# Reshaping a Nanobody's Contacts with a Rha Family Protein

The target is a phage regulatory Rha family protein from unclassified *Sphingobium*; the sequence shown may be only one domain of it.

Target sequence: MPDTATLPTIWLDSRELAQRFGRRHHNLLKSIDQLLAQCPAAADHVKYSTYPAIAGLGGTRHVRHALVDRIGFTLLAITLGTTQRDIVFDLLMAFEATANPN

Starting binder, a nanobody numbered sequentially along its chain: EVQLVESGGGLVQAGGSLRLSCAASGFDISPEDATWYRQAPGKEREWVAAIYSGGSTDYADSVKGRFTISRDNSKNTVYLQMNSLKPEDTAVYYCNVERYLPFGIIAEYWGQGTQVTVSS

Predicted starting complex, target first:
């Protein structure tokens, strides 16, 4: 195998997850918080950050979001208890296609 | 295939200069955000500088005025010009690129690192 290829870490944004699962973003973030409280070892699979968002008066404030890798996403799907298997399948396949872009 | 390769490190005396390069292949770096990090032995990896797709830049306070990040799209390469180097700048420097893909997927790439050693 060539050693010259740079392999990425693949992340999925909590904002996209919220949209896909039809959940409010802050509620999805609470589910991620719950996952980490119940399974602290999952912390390596979640990154928190912030993004600028327009406040209701036109100003800017920083709002948190999260990135999850494949393991984090899988654990989150379990935590959500979702029956939306098509969405879960599509996102897992997106992780696979990105990781192995053959 | 994707490659992200740093170069330009070396040994330099305090007050000297080095230019680091982060050459990308397998994708176009110009629409992506690129970041330099550094890690000294026994310390956590530290954010140093970023260049965003629109061309704006940002720097850690410890390097402002001494380091300049830039991009040459014709060479698909990001640079870090390091001037007025200090011994505390000694570290392995890593290039980081985050590619935004469909479905909210972010592919994060790290280079192998290039050693910068600043002697007093």
């Amino acid at each position: 195998m060539p050693d010259t290829a740079t392999l990425p870490t693949i992340w999925l944004d909590s904002r996209e997850l919220a949209q896909r699962f039809g959940r409010r973003h802050h509620n999805l973030l609470k589910s991620i918080d719950q996952l980490l409280a119940q399974c602290p070892a999952a912390a390596d699979h979640v990154k928190y950050s912030t993004y600028p968002a327009i406040a209701g008066l036109g100003g800017t404030r920083h709002v948190r979001h999260a990135l999850v890798d494949r393991i984090g996403f899988t654990l989150l799907a379990i935590t959500l208890g979702t029956t939306q298997r098509d969405i879960v399948f599509d996102l897992l396949m997106a992780f696979e296609a990105t990781a192995n872009p053959n | 295939e994707v490659q992200l390769v740093e170069s330009g490190g070396g040994l330099v005396q305090a007050g000297g200069s080095l230019r680091l390069s982060c050459a990308a292949s397998g994708f176009d770096i110009s629409p992506e955000d690129a970041t330099w990090y550094r890690q000294a032995p026994g310390k956590e990896r530290e954010w140093v500088a970023a260049i965003y797709s629109g061309g704006s830049t940002d720097y850690a306070d410890s390097v402002k005025g001494r380091f300049t990040i830039s991009r040459d799209n014709s060479k698909n390469t990001v640079y870090l010009q390091m001037n007025s180097l200090k011994p505390e700048d000694t570290a392995v420097y890593y290039c980081n690129v985050e590619r935004y893909l469909p479905f909210g997927i972010i592919a994060e790439y790290w280079g192998q690192g290039t050693q910068v050693t600043v002697s007093s």

Every structure and every binding effect described here is a model's prediction, not a measurement, and experiments might show something different.

## The CDR3 loop

The first step was Ala107Pro. Binding verdict, Ala107Pro in the binder: predicted to be far worse. Ala107 sits in CDR3, where its small side chain rested against the target's Pro8. Pro107 kept that contact and added one with the target's Thr98, while the neighboring Ile105 of the binder lost its contact with the target's Ala94. Proline is bulkier and more rigid than alanine, so it may suit this stretch of loop poorly, but the contacts alone do not account for so large a drop. Ala107 stayed.

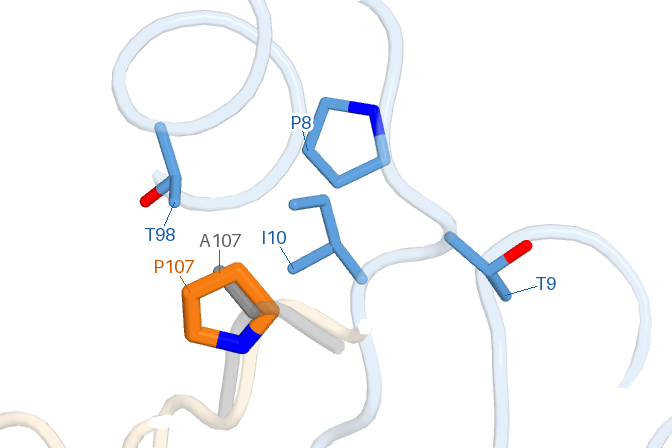
Ala107Pro in the binder near the target's Pro8, Thr9, Ile10 and Thr98, with the old side chain in gray, the new one in orange and the target's residues in blue. In every panel, a dashed line is a polar contact in that particular model; the discussion ignores those that don't recur across predictions.

The next step paired two CDR3 replacements, Leu101Asp and Gly104Lys. The change seems to hurt, and badly, according to the prediction. Beforehand, Leu101 only grazed the target's Thr98, while Gly104 shared a backbone-to-backbone hydrogen bond with the target's Asp13. Afterward the model could not place either new residue reliably, so their contacts cannot be described. Both replacements bring in a charged side chain, which may be unwelcome here, but the pair does not show which one did the damage. Neither was kept.

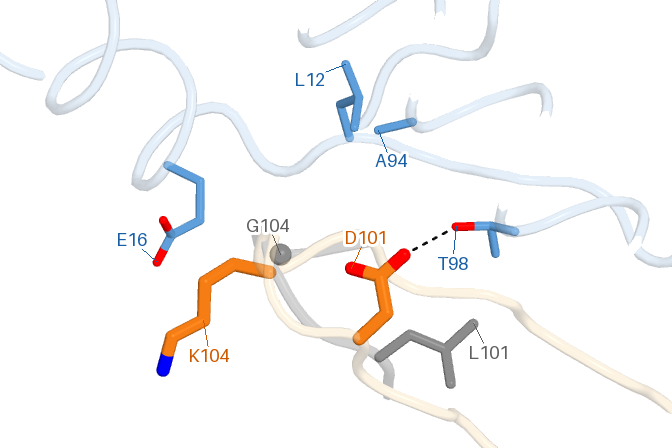
Leu101Asp and Gly104Lys in the binder, with the target's Leu12, Glu16, Ala94 and Thr98.

Ile106Leu came next. Note on Ile106Leu: predicted binding stays put. Ile106 pairs backbone to backbone with the target's Trp11 and rests its side chain on the target's Leu67. Leu106 did both as well, although Ile105 again lost its contact with Ala94. Isoleucine and leucine are equally oily and the same size, which probably explains why the swap was tolerated. With no predicted gain, the design kept Ile106.

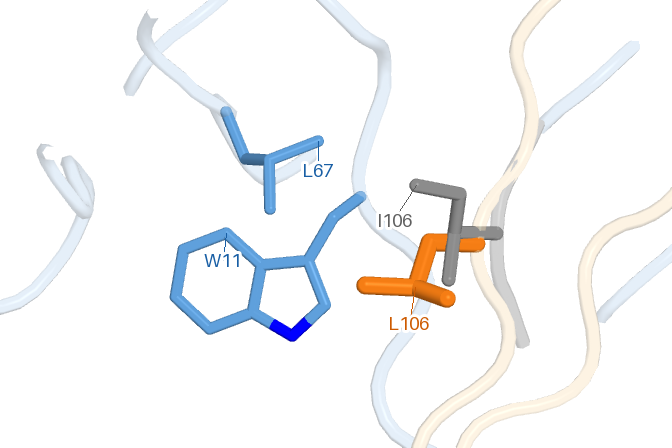
Ile106Leu in the binder, beside the target's Trp11 and Leu67.

The following step was Leu101Ser. With Leu101Ser, predicted binding weakens sharply. Yet the position touched the target's Thr98 only lightly both before and after. Elsewhere the model even gained contacts: the side chain of the binder's Glu1 formed a hydrogen bond to the backbone of the target's Ala5, and the binder's Glu108 lay against Trp11. Serine is smaller and more polar than leucine, so the loss of oily bulk may matter, but the contacts do not show how. Leu101 remained.

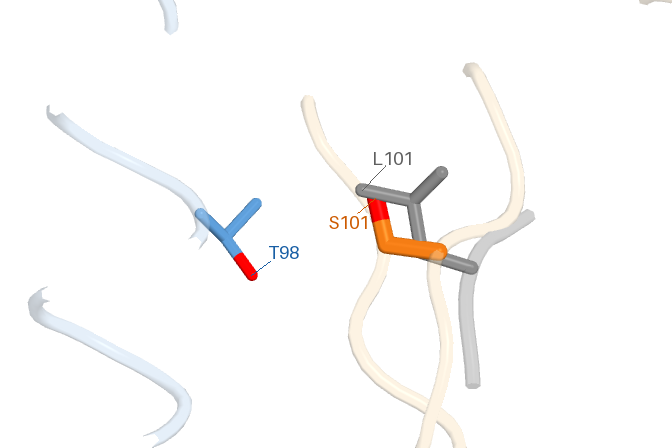
Leu101Ser in the binder, near the target's Thr98.

Two replacements were then made together, Phe103Tyr and Glu108Tyr. Relative to the best design so far, they make the binder a far poorer predicted binder of the target. Phe103 had rested on the target's Arg20. Glu108 had done more: a backbone-to-backbone hydrogen bond with Thr9, a hydrogen bond to Trp11 and a salt bridge with Lys47, all on the target. Neither tyrosine could be placed with confidence. Tyrosine has no negative charge to offer Lys47, a plausible cause of the loss, though this step cannot separate the two replacements. Both were dropped.

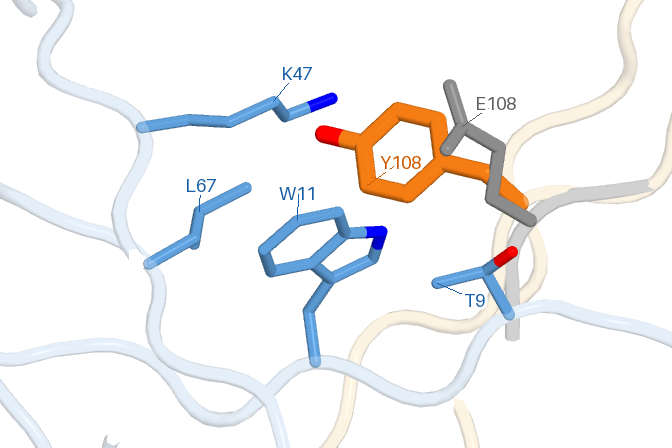
Glu108Tyr in the binder, laid onto the earlier design's pose, with the target's Thr9, Trp11, Lys47 and Leu67.

Glu108Leu tested that position alone. The effect of Glu108Leu on binding, judged against the best design so far, is predicted to be a large reduction. The glutamate it replaced had the same three links, to Thr9, Trp11 and Lys47, and the model gave no dependable position for Leu108. Leucine is about as long as glutamate but carries no charge and cannot form a side-chain hydrogen bond, so it probably cannot satisfy Lys47. Glu108 was retained.

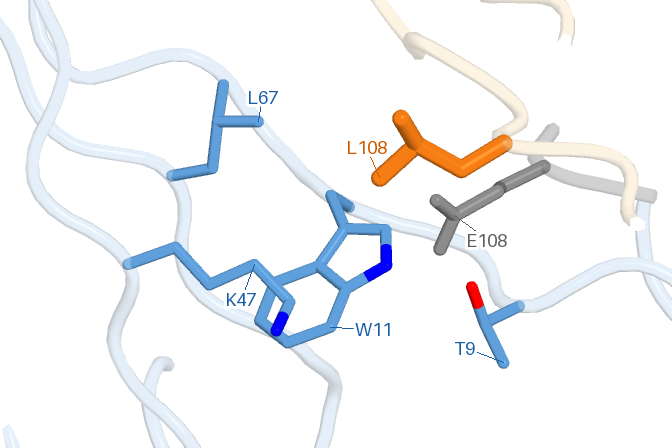
Glu108Leu in the binder, facing the target's Thr9, Trp11, Lys47 and Leu67.

The next step was Ile105Phe. Binding verdict, Ile105Phe in the binder: predicted to be improved. Ile105 had nestled against the target's Ile10, Ala94 and Thr98. Phe105 held all three and also reached Leu12 and Phe95. The larger, aromatic side chain probably covers more of this mostly oily patch. Phe105 was carried forward into the best design so far.

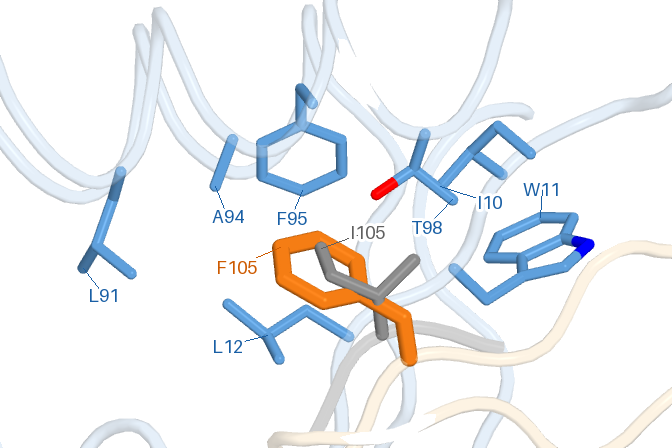
Ile105Phe in the binder, among the target's Ile10, Trp11, Leu12, Leu91, Ala94, Phe95 and Thr98.

Phe103Leu followed. The Phe103Leu change seems to do nothing to predicted binding. In the updated design, Phe103 made only light contact with the target's Leu12, Glu16 and Arg20. Leu103 still brushed Leu12 and Glu16 but no longer met Arg20. A side chain with such a loose hold probably contributes little, so trimming it would cost little. Phe103 stayed in place.

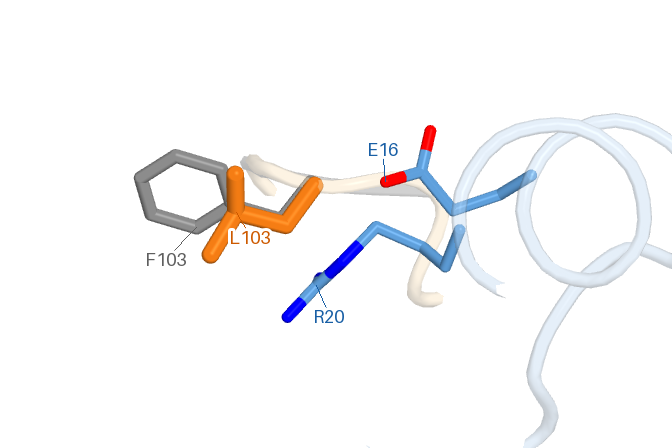
Phe103Leu in the binder, near the target's Glu16 and Arg20.

The next pair was Phe103Tyr and Ile106Tyr. Note on Phe103Tyr with Ile106Tyr: predicted binding goes down. Tyr103 kept the same light touches as Phe103. Tyr106 kept the backbone pairing with the target's Trp11 and the contact with Leu67, and it also pressed against Trp11. The contacts therefore do not explain the loss. Tyrosine is bulkier and more polar than isoleucine, which may be awkward at position 106, but the pair leaves that open. Neither replacement was kept.

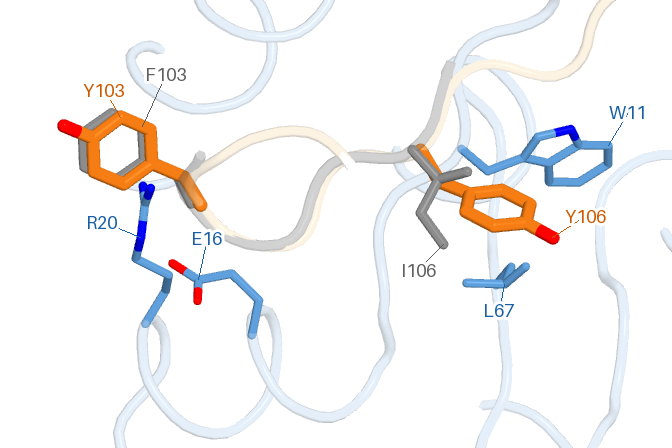
Phe103Tyr and Ile106Tyr in the binder, with the target's Trp11, Glu16, Arg20 and Leu67.

## From CDR2 to CDR3

Attention moved to CDR2 with Tyr52Phe. With Tyr52Phe, predicted binding holds steady. Neither the old tyrosine nor the new phenylalanine had a lasting contact with the target. The replacement removes only a hydroxyl group, and away from the target that probably makes little difference. Tyr52 was left as it was.

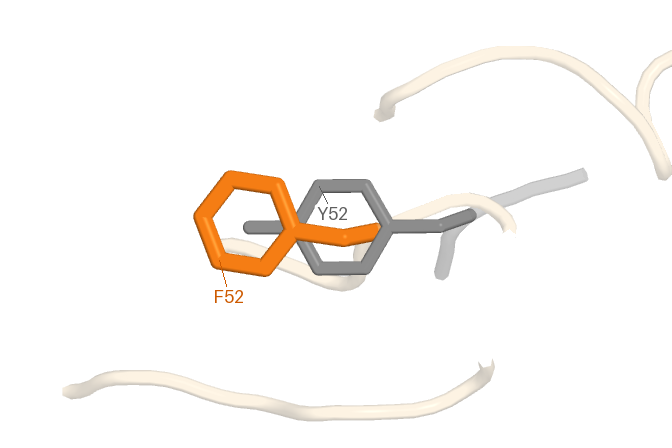
Tyr52Phe in the binder, with no target residue close enough to be drawn.

Phe103Tyr was then tried by itself. Relative to the best design so far, Phe103Tyr makes the binder an equivalent predicted binder of the target. The light touches on Leu12 and Glu16 remained, and the one on Arg20 disappeared. Adding a hydroxyl at so lightly held a position probably matters little. This also casts light on the earlier pair: its predicted loss more likely came from Ile106Tyr, or from the two tyrosines together, than from Phe103Tyr alone. Phe103 was retained.

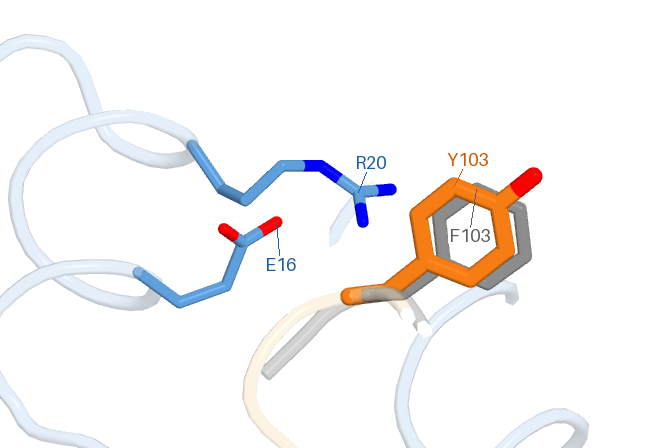
Phe103Tyr in the binder, near the target's Glu16 and Arg20.

The next step combined Tyr52Phe with a second CDR2 replacement, Gly54Asp. The effect of the pair on binding, judged against the best design so far, is a predicted improvement. Before, neither position had a steady contact. After, Phe52 lay against the target's Thr50, Pro52 and His62, Asp54 rested on Pro52, and the binder's Ser56 formed a hydrogen bond to His62. Since Tyr52Phe alone had changed nothing, the gain seems to need Gly54Asp, either by itself or in combination. Aspartate supplies a side chain where glycine has none, which may help CDR2 engage. Both replacements were carried forward.

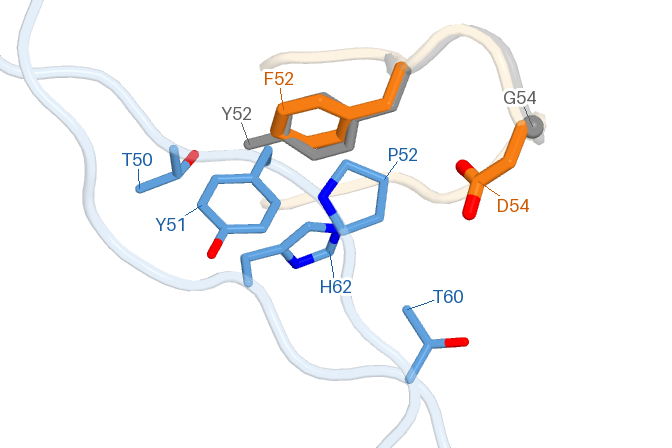
Tyr52Phe and Gly54Asp in the binder, with the old binder laid onto the new pose, beside the target's Thr50, Tyr51, Pro52, Thr60 and His62.

## CDR1 and the CDR3 loop

In CDR1, the step was Pro31Ile. Binding verdict, Pro31Ile in the binder: predicted to be steady. Neither residue had a lasting contact with the target, so exchanging one oily side chain for another probably had nothing at the interface to disturb. Pro31 stayed.

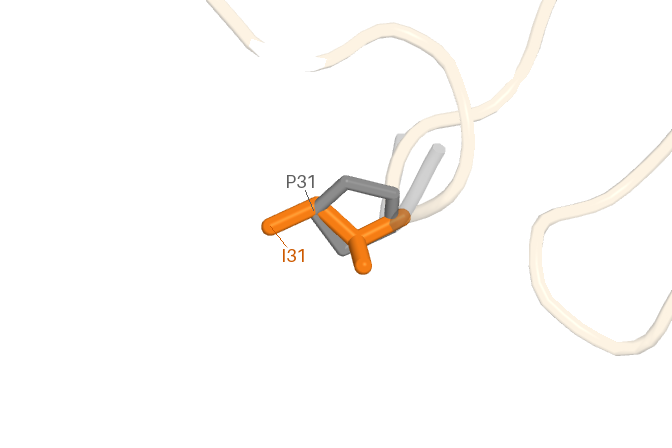
Pro31Ile in the binder, with no target residue close enough to be drawn.

Phe105Gly returned to a position already altered. The Phe105Gly change seems to hurt severely, by the model's estimate. Phe105 had been touching the target's Ile10, Leu12, Ala94, Phe95 and Thr98, and the model could not settle on a position for Gly105. Glycine has no side chain to fill this oily patch, which is the likely reason. Phe105 was kept.

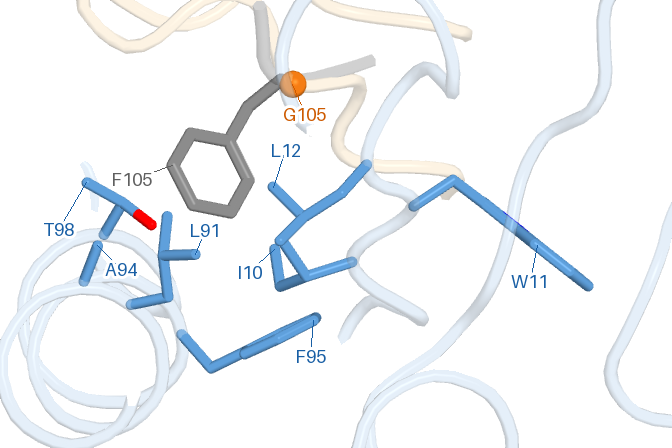
Phe105Gly in the binder, among the target's Ile10, Trp11, Leu12, Leu91, Ala94, Phe95 and Thr98.

Glu108Asp kept the negative charge but shortened the side chain. Note on Glu108Asp: predicted binding goes down. Asp108 retained the backbone pairing with the target's Thr9, the hydrogen bond and the contact with Trp11, and the salt bridge with Lys47, and it newly touched Thr9. Nearby, the binder's Glu98 gained a hydrogen bond to the target's Ser49, and Ile106 met Trp11. On paper nothing was lost, so the contacts do not explain the result. The shorter acid may simply hold the same partners less well. Glu108 remained.

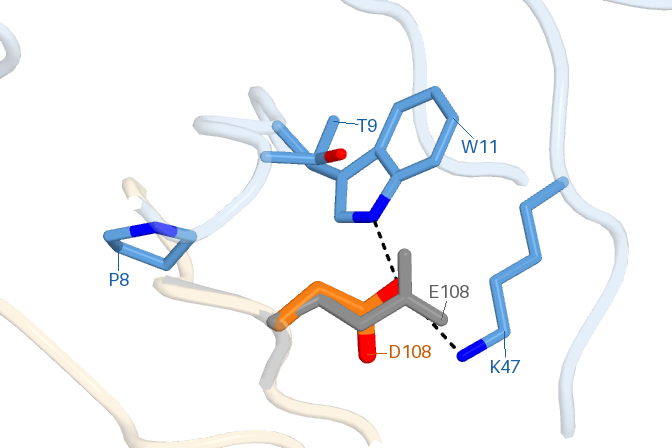
Glu108Asp in the binder, with the target's Pro8, Thr9, Trp11 and Lys47.

Phe103Tyr was repeated, now with the altered CDR2 in place. With Phe103Tyr, predicted binding holds steady. Tyr103 brushed the target's Leu12 and Glu16 just as Phe103 had, and the binder's Val2 gained a backbone-to-backbone hydrogen bond with the target's Thr6. The added hydroxyl again seems to matter little at this loosely held spot. Phe103 was left unchanged.

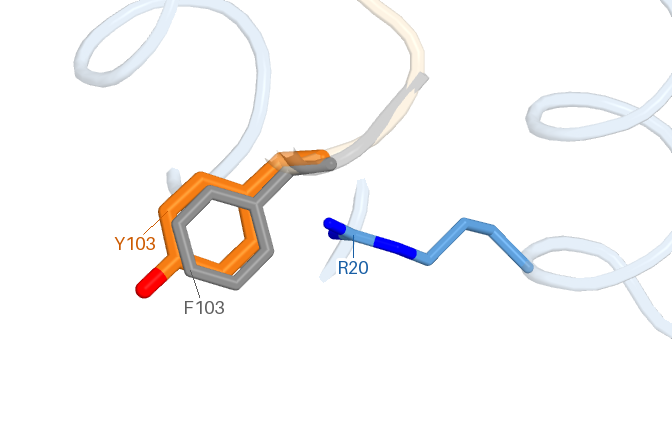
Phe103Tyr in the binder, near the target's Arg20.

## CDR2 and the start of CDR3

The next step was Ser56Tyr. Relative to the best design so far, Ser56Tyr makes the binder a poorer predicted binder of the target. Ser56 had a hydrogen bond to the target's His62, while Tyr56 found no steady partner. Its neighbors slipped too: Phe52 lost His62, and Asp54 lost Pro52. Tyrosine is much larger than serine, and its bulk may push this part of CDR2 away. Ser56 was retained.

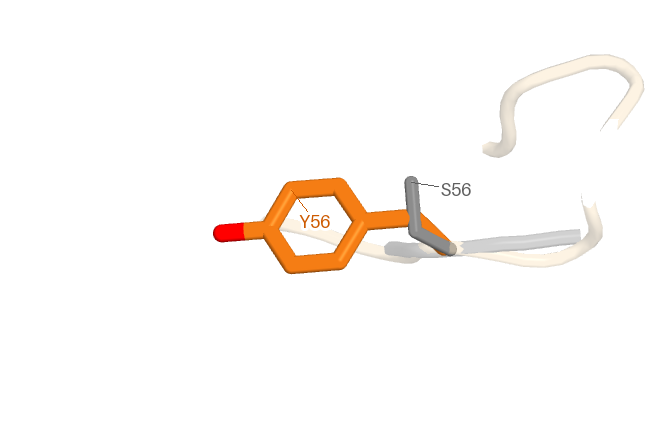
Ser56Tyr in the binder, with the old binder laid onto the new pose and no target residue close enough to be drawn.

Phe52Leu came after it. The effect of Phe52Leu on binding, judged against the best design so far, is a predicted reduction. Phe52 had lain against the target's Thr50, Pro52 and His62, and Leu52 kept none of these. Asp54 also lost Pro52, and Ser56 lost its hydrogen bond to His62. Leucine is oily but smaller and not aromatic, so it may be unable to anchor the loop as phenylalanine does. Phe52 stayed.

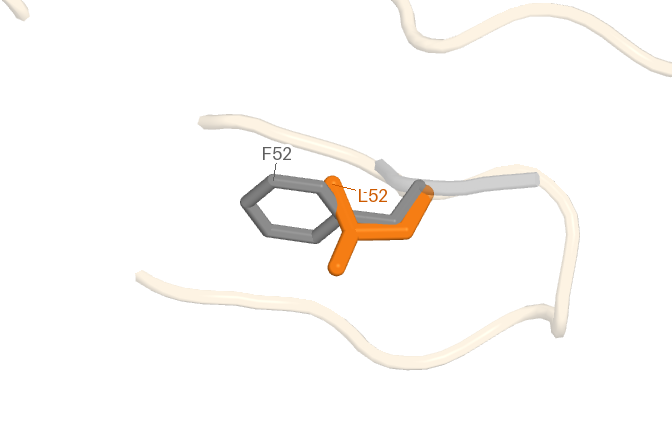
Phe52Leu in the binder, with the old binder laid onto the new pose and no target residue close enough to be drawn.

The last step was Glu98Leu, near the start of CDR3. Binding verdict, Glu98Leu in the binder: predicted to be improved. Glu98 had formed a salt bridge with the target's Lys47, whereas Leu98 rested on the target's Leu67. The binder's Tyr37 gained a hydrogen bond to Lys47 and Ile106 touched Asp13, although Phe105 lost Ile10. An oily side chain probably suits Leu67 better, and Lys47 still had Glu108 as its charged partner. Leu98 was carried forward.

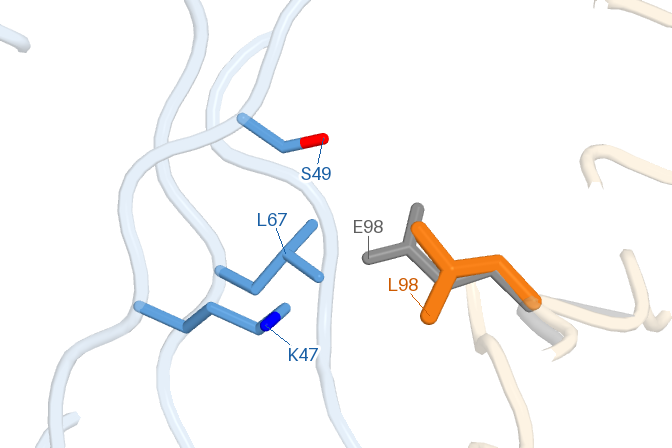
Glu98Leu in the binder, beside the target's Lys47, Ser49 and Leu67.

That made this the best design overall, predicted to bind far better than the starting one. It carries four replacements: Tyr52Phe, Gly54Asp, Glu98Leu and Ile105Phe.

Final binder: EVQLVESGGGLVQAGGSLRLSCAASGFDISPEDATWYRQAPGKEREWVAAIFSDGSTDYADSVKGRFTISRDNSKNTVYLQMNSLKPEDTAVYYCNVLRYLPFGFIAEYWGQGTQVTVSS

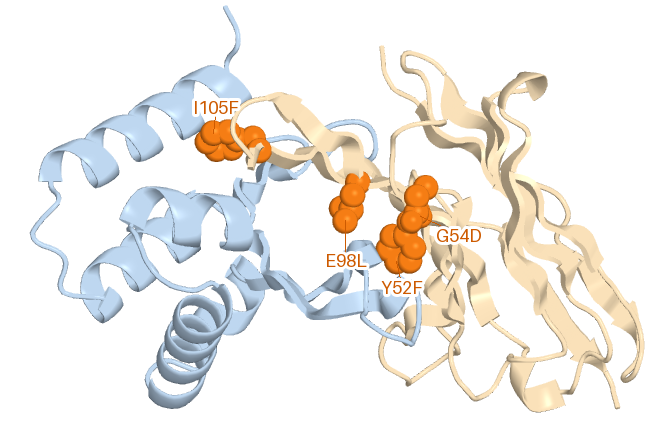
The whole final complex, with the target in pale blue, the binder in pale orange and the side chains that differ from the start as orange spheres.

## What this target wants from a binder

The predictions favor a CDR3 that lies along the target's Thr9 to Asp13 strand and fills the oily patch beside it. Position 105 calls for a large aromatic: phenylalanine was favored over isoleucine, and glycine fared very badly. Position 108 calls for glutamate, which meets Lys47 and Trp11. Leucine was strongly disfavored there, and even aspartate was predicted to be weaker. Position 98 favors an oily leucine against Leu67 over a second acid near Lys47.

Position 106 accepts isoleucine or leucine, while tyrosine is doubtful, having been tried only alongside Tyr103. Alanine is preferred to proline at 107, and leucine to serine at 101, for reasons the contacts leave unclear. Gly104 pairs with Asp13 through its backbone. Lysine there is best avoided, though it was tested only together with Asp101.

In CDR2, the predictions favor phenylalanine at 52 together with aspartate at 54, facing Pro52 and His62, and a small polar serine at 56. Leucine at 52 and bulky tyrosine at 56 are best avoided. Positions 103 and 31 tolerated every replacement tried alone, so they offer freedom more than gain.